Scientist: The target is an HD family hydrolase from Enterobacterales. The site is a patch of helices and loops that mixes aromatic, aliphatic and charged side chains, and the design facing it is a 94-residue minibinder.

Target sequence: MSFIQTLSGKKFDYINSTIDDIDIEDIAGALSNICRFAGHLSEFYSVAQHSVMCSQLVAPEFAFEALMHDAAEAYCLDIPAPLKALLPDYRRIETRTDQLIRLKFGLPLDETYLVKYADLTMLATERRDLDIDDGSIWPILEGIPPTDLFEIHPLRPGQAFGLFINRFNELMELRQCAA

Starting binder: SEAKEKAEILRRLNSVFNRLFRGYPDAEPAKLMPLLSKLSVEQLQSVLEEAQAALKEVEAETAGMSEEEKKERNAKGPPAFAVLMAKAKELNAQ

The two are predicted to dock like this:
Amino acid sequence: MSFIQTLSGKKFDYINSTIDDIDIEDIAGALSNICRFAGHLSEFYSVAQHSVMCSQLVAPEFAFEALMHDAAEAYCLDIPAPLKALLPDYRRIETRTDQLIRLKFGLPLDETYLVKYADLTMLATERRDLDIDDGSIWPILEGIPPTDLFEIHPLRPGQAFGLFINRFNELMELRQCAA
Amino acid sequence: SEAKEKAEILRRLNSVFNRLFRGYPDAEPAKLMPLLSKLSVEQLQSVLEEAQAALKEVEAETAGMSEEEKKERNAKGPPAFAVLMAKAKELNAQ
């Protein structure tokens, strides 16, 4: 058995799924319930909220990709990088899932470095605003300041869900008008 | 629009960077992006032309190399990254 049943009632098969098995409300629902940093935080902070805030750190032309950059985690969870490095079958499945989502929503299949920079900026901002700054040097963040555009106030899952869906609808409308 | 034109050049730069820095795990092209985002359309086009020329040279130099030979070459680091970083910093200082 290689599938899960999602919130919309669809079956997502990790081996055989197609773009028709992807649903934005399943993505938003799952991401709003997934805590970042494998839950090692003093309070809940979701992938959904992280994704919305990333979308606010790039020019509008890149915002939808930034919103969706972690969408595969709705099916594959937010697995820490050291653990992923030990799990090549997981990485293959995660990559396949990410490619399906990118295909469905018309996103580039390759990493966009502006979005990666926004993601690193959010990591620096999360370190500043959440109880995870241990005073040590984080080499991946060298030269990357946190943003001064906002301070992070963690949202509950239902609030994060609403924020994600509203941002998705806003950016989809902008993409249609810009086409 | 100027914003759409810049985005298009940045997407082309992104494609070139993906190819140019493949196999260089210590390259950090994302750190170029804040410098590039501040540039004018004309300045971005100049950076794109330089990145494309660097890619063409790498592809010509590595044509006919085995994967092992490419690995050995790549262990020396990505010289184009330093050049592109310096150019981006210089253009931003103007």

How does the binder sit there?

Colleague: Its first helix lies against target E61, F62 and the stretch from D110 to L114. Its second helix covers target Y113, L114, K116 and Y117 and reaches E142 and I144. The structures, and each change's effect on binding, are computed rather than measured. Every candidate is compared with its parent, the best design up to that point.

Scientist: What does N18H do? Binder N18, in the first helix, rests against target D110 and Y113 and hydrogen-bonds to Y113 and the E111 backbone.

Colleague: It is predicted to improve binding, so this candidate becomes the parent. Histidine keeps all those interactions, while binder N14 stops leaning on target Y113. The ring may fit the spot better, but the contacts don't explain the gain.

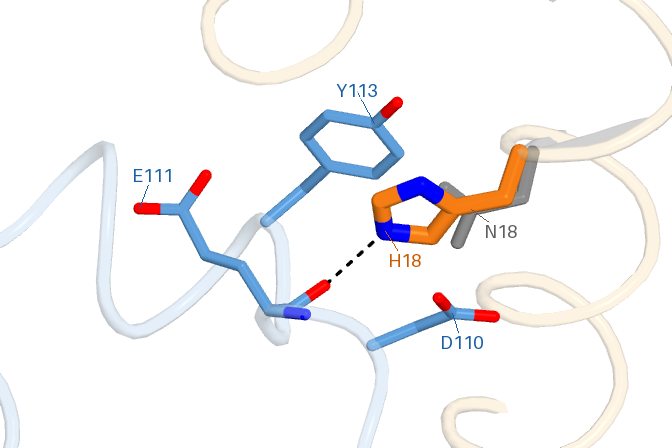
N18H beside target D110, E111 and Y113, with the old side chain gray, the new one orange and target residues blue. Dashes in these pictures mark polar contacts in a single prediction; the text follows the consensus of the predictions, so the two can differ.

Scientist: In the second helix, binder A30 sits against target K116 and Y117. What about A30G?

Colleague: That is expected to hurt badly. Glycine only grazes target Y113 and Y117. The alanine methyl probably fills a small space between the helices, and glycine's flexibility may also destabilize the binder's helix.

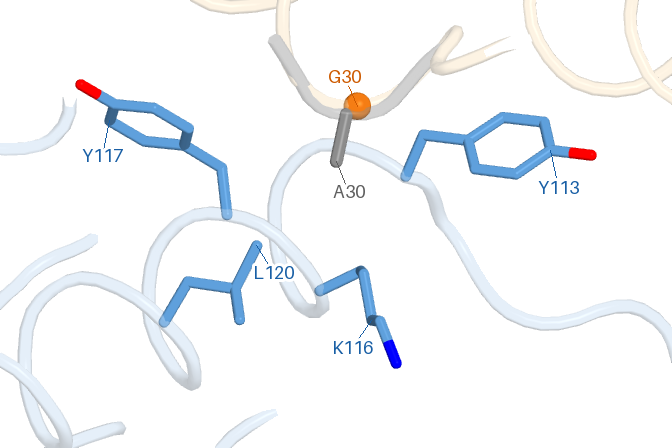
A30G among target Y113, K116, Y117 and L120.

Scientist: And A7G, where the first helix meets target E61 and F62?

Colleague: This candidate is a poorer predicted binder. G7 hardly reaches E61, binder L10 and R11 both lose target F62, and R11 loses its hydrogen bond to the E61 backbone. The methyl seems to help seat this whole part of the helix.

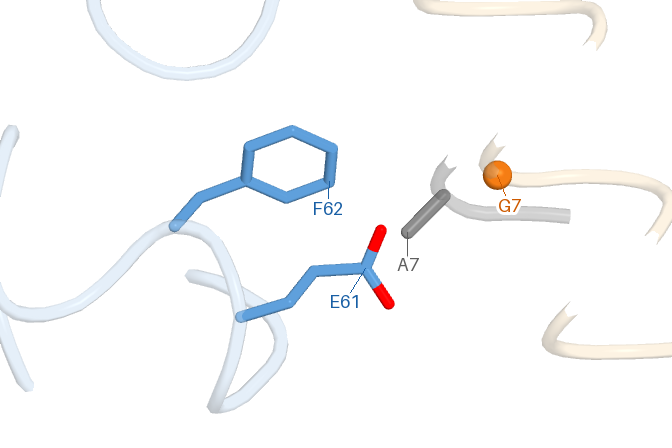
A7G next to target E61 and F62.

Scientist: Binder K4, a turn earlier, just brushes target E61 and A178. How does K4R fare?

Colleague: Predicted binding is about the same, and the parent stays. Arginine brushes the same residues, so exchanging positive side chains at this fringe likely matters little.

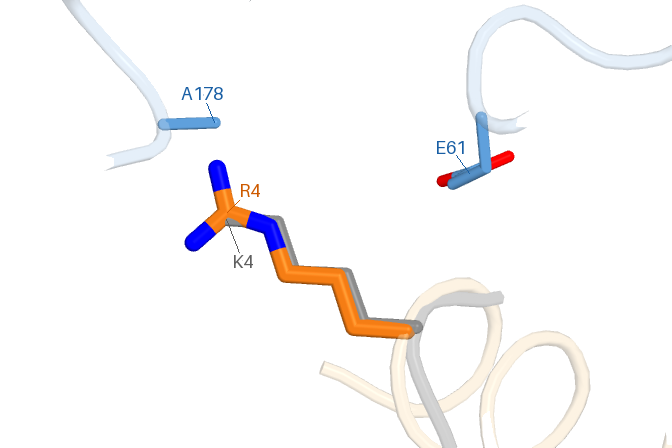
K4R with target E61 and A178.

Scientist: Binder N14, in the first helix, hydrogen-bonds to the backbone of target E111 and Y113 and touches T112. What happens with N14Y?

Colleague: It is predicted to impair binding severely. The candidate has no reliable placement on the target, so its contacts are unknown. Asparagine's short amide can both donate and accept hydrogen bonds, and a bulky tyrosine probably cannot reproduce that fit to the backbone.

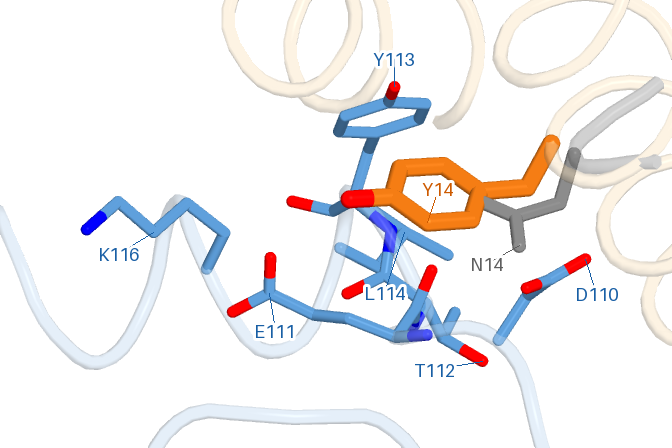
N14Y laid onto the parent's pose, with target D110 through L114 and K116.

Scientist: What if N14L replaces that same backbone-binding amide?

Colleague: The result is a much poorer predicted binder, again with an uncertain pose. Leucine is close to asparagine in size, but its side chain cannot hydrogen-bond. That suggests the missing amide, more than bulk, accounts for both results.

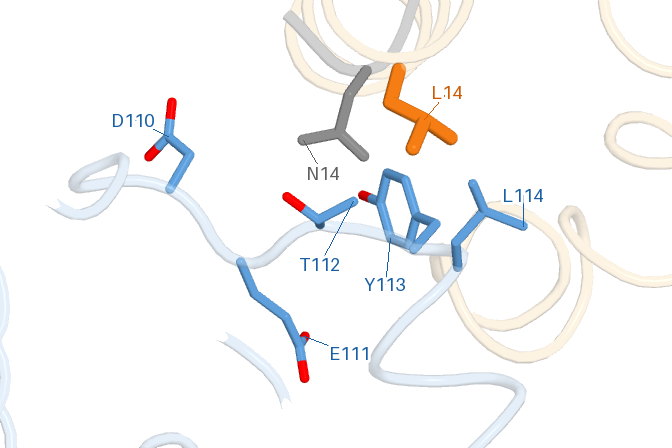
N14L laid onto the parent's pose, with target D110 through L114.

Scientist: Binder L10 lies in the first helix against target F62 and L114. What does L10M do?

Colleague: It is expected to make little difference, so leucine stays. Methionine keeps L114 and gives up F62. Apparently either hydrophobic side chain serves here.

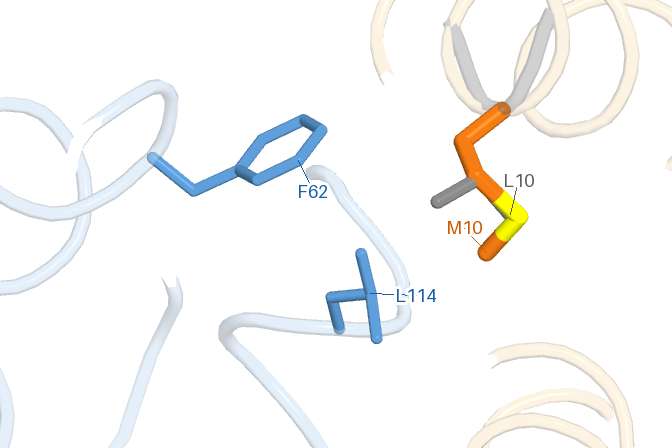
L10M beside target F62 and L114.

Scientist: In the second helix, binder P29 touches target Y113. How about P29Y?

Colleague: Binding is predicted to be greatly impaired. The new tyrosine still contacts Y113, and binder D26 now sits near target E111, another negative charge. Repulsion or an awkwardly large ring could contribute, but the contacts don't settle the cause.

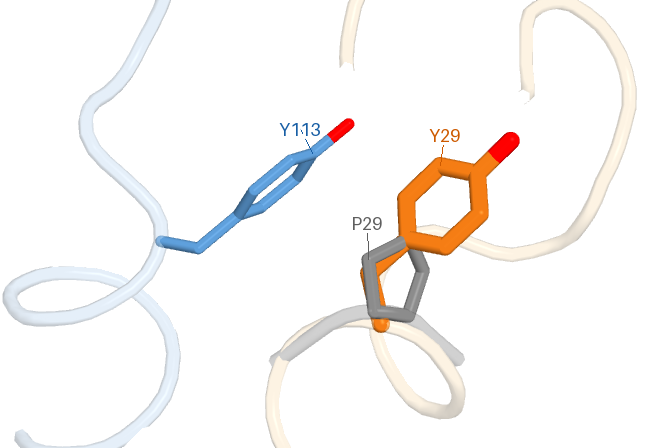
P29Y with target Y113.

Scientist: Binder F17 meets that same target Y113 from the first helix. What comes of F17M?

Colleague: Predicted binding holds steady, and F17 is kept. Methionine also lies against Y113, which suggests this position needs nonpolar contact but not necessarily a ring.

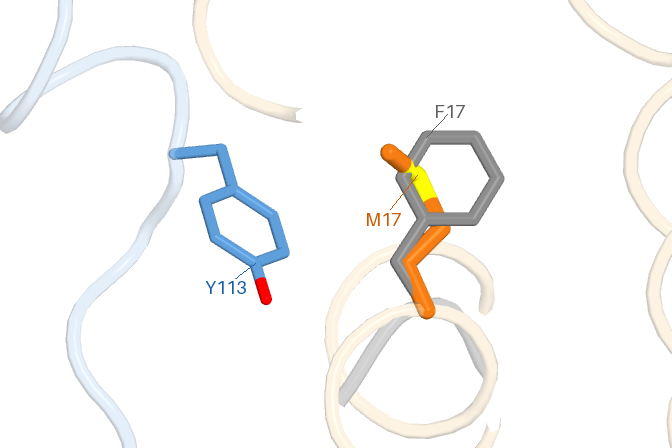
F17M beside target Y113.

Scientist: Binder K31, in the second helix, hydrogen-bonds to the backbone of target E142 and rests on I144. What about K31E?

Colleague: Reversing the charge is expected to hurt a great deal, and no dependable pose emerges. Glutamate cannot donate a hydrogen bond to a backbone carbonyl as lysine can, and the acidic E142 may also repel it.

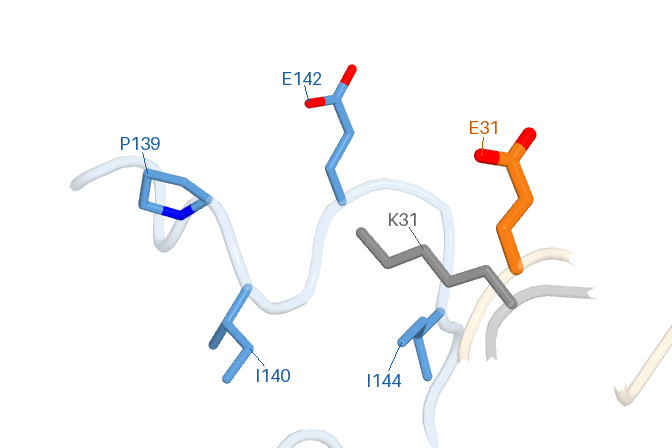
K31E laid onto the parent's pose, with target P139, I140, E142 and I144.

Scientist: Back at binder P29, which touches target Y113, what does P29L do?

Colleague: It gives a better predicted binder and a new parent, N18H+P29L. Leucine keeps the Y113 contact, binder D26 gains one with Y113, and binder A27 reaches target I140. D26 approaches target E111 here too, so that repulsion alone cannot explain the tyrosine result. More likely, leucine suits the helix and fits a space that a long, rigid ring does not.

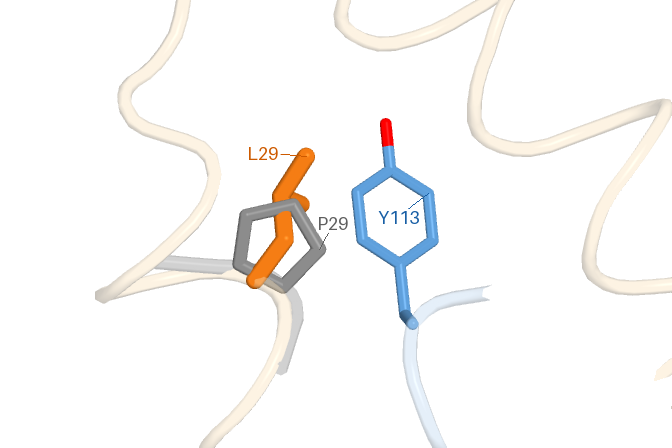
P29L with target Y113.

Scientist: Binder R22 is in a loop and makes no consistent contact with the target. And R22Q?

Colleague: It is predicted to be neutral and isn't carried forward. Glutamine finds no lasting partner either, presumably because the position lies outside the interface.

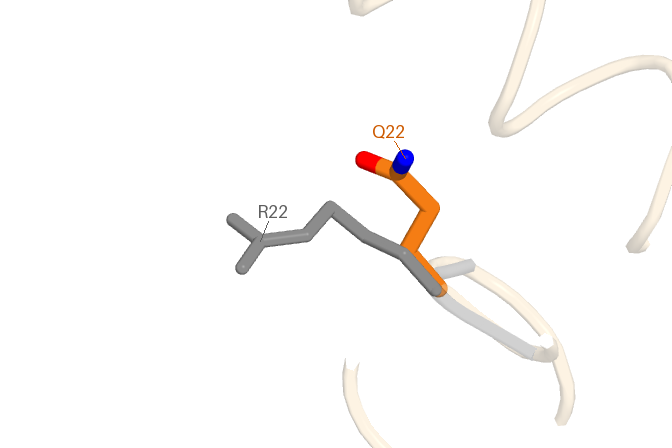
R22Q, with no target residue near enough to draw.

Scientist: Binder D26, in the second helix, lies against target Y113 and K116, close to E111. What does D26E change?

Colleague: Very little in predicted binding, so D26 remains. Glutamate keeps Y113, loses K116 and is still near E111. Both side chains are acidic, so this doesn't reveal whether removing the charge would be useful.

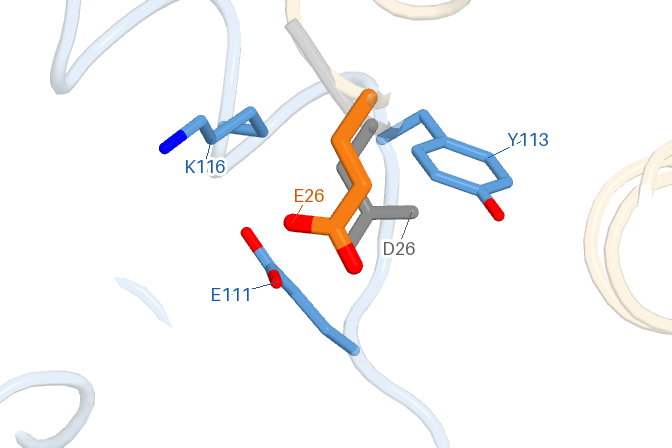
D26E among target E111, Y113 and K116.

Scientist: Farther along that helix, binder P34 contacts target Y117. How does P34F fare?

Colleague: It is expected to help, making N18H+P29L+P34F the parent. Phenylalanine lies against Y117 and binder S37 gains contact with target L114, although binder A27 loses target I140. The larger side chain may cover Y117 better, or removing proline may let the helix settle differently.

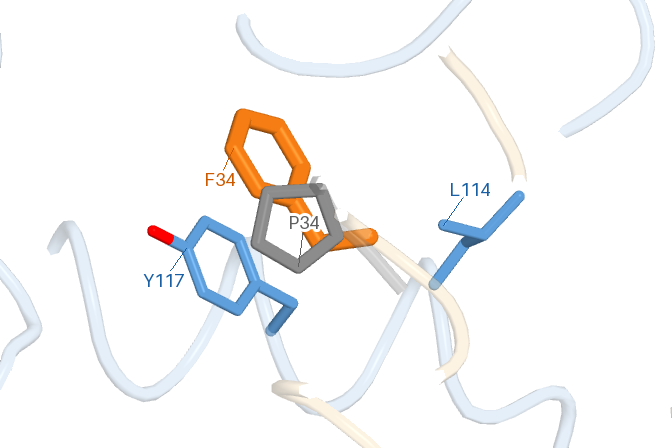
P34F beside target L114 and Y117.

Scientist: With binder F34 resting on target Y117, what about F34I?

Colleague: The two are comparable predicted binders, and phenylalanine stays. Isoleucine touches target L114 as well as Y117, so an aromatic ring seems unnecessary.

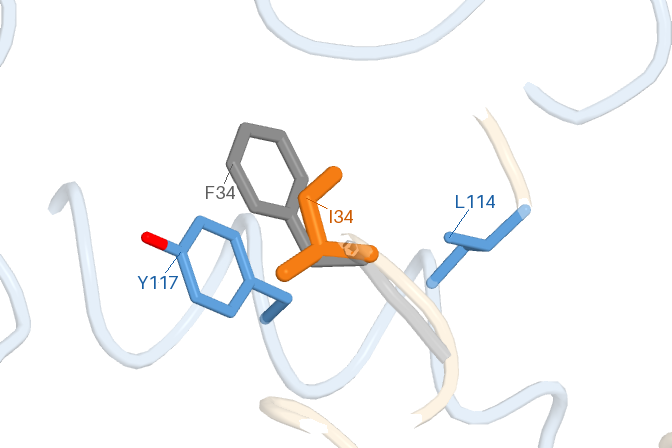
F34I beside target L114 and Y117.

Scientist: And F34H, at that same contact with target Y117?

Colleague: No real shift in binding is expected, and the parent is unchanged. Histidine also meets Y117. Since three quite different side chains do about equally well, the earlier gain may owe more to replacing proline than to anything special about phenylalanine.

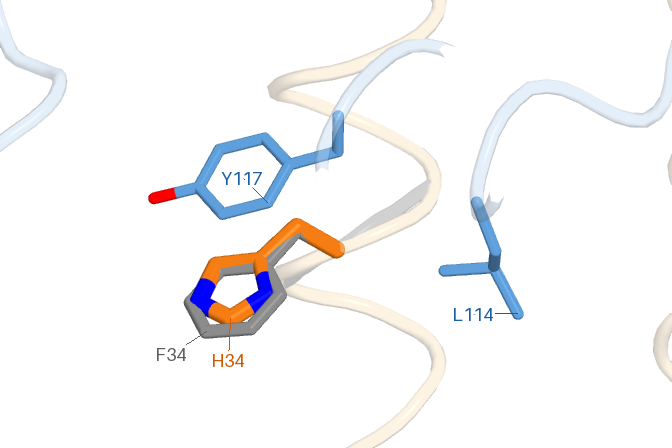
F34H beside target L114 and Y117.

Scientist: Binder H18 now touches target D110, E111 and Y113, with hydrogen bonds to Y113 and the E111 backbone. What does the reversal H18N do?

Colleague: Predicted binding stays about level, so H18 is retained. Asparagine keeps the D110 contact and the Y113 hydrogen bond but loses the rest. Elsewhere, binder R11 gains a salt bridge with target E65, and binder D26 loses target Y113. These shifts may offset each other, and histidine's earlier advantage seems to depend on the surrounding sequence.

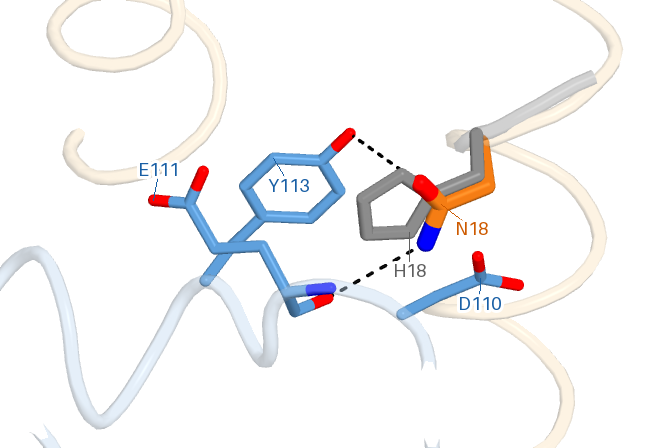
H18N with target D110, E111 and Y113.

Scientist: Which design comes out best overall?

Colleague: N18H+P29L+P34F, a far better predicted binder than the starting design, with a confidently modelled interface.

Its sequence: SEAKEKAEILRRLNSVFHRLFRGYPDAELAKLMFLLSKLSVEQLQSVLEEAQAALKEVEAETAGMSEEEKKERNAKGPPAFAVLMAKAKELNAQ

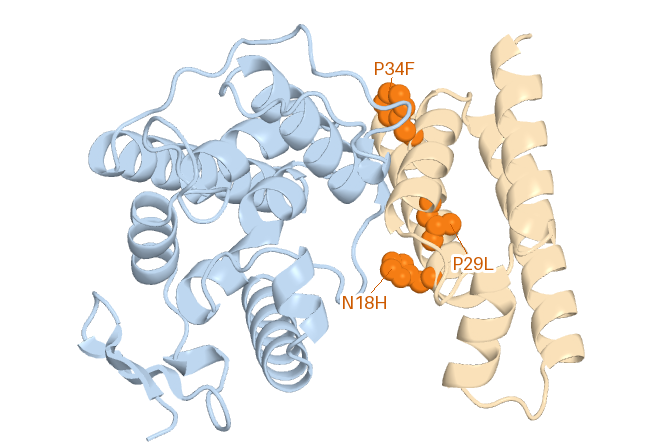
The whole final complex, with the target pale blue, the binder pale orange and the side chains that differ from the start as orange spheres.

Scientist: So what does this target want from a binder?

Colleague: The predictions favor two helices that enclose target Y113 and cover L114 and Y117, anchored by hydrogen bonds to the target's backbone. The clearest polar needs are binder N14, whose amide pairs with target E111 and Y113, and binder K31, which reaches target E142. Binder position 18 adds hydrogen bonding with either histidine or asparagine.

For nonpolar contact, they favor alanine at binder positions 7 and 30, leucine at 29, and phenylalanine, isoleucine or the histidine ring in place of proline at 34. Binder L10 and F17 each tolerate methionine, and the changes at 4, 22 and 26 make little predicted difference.

They argue against glycine at binder position 7 or 30, tyrosine at 29, a negative charge at 31, and trading the amide at 14 for a hydrophobic or aromatic side chain.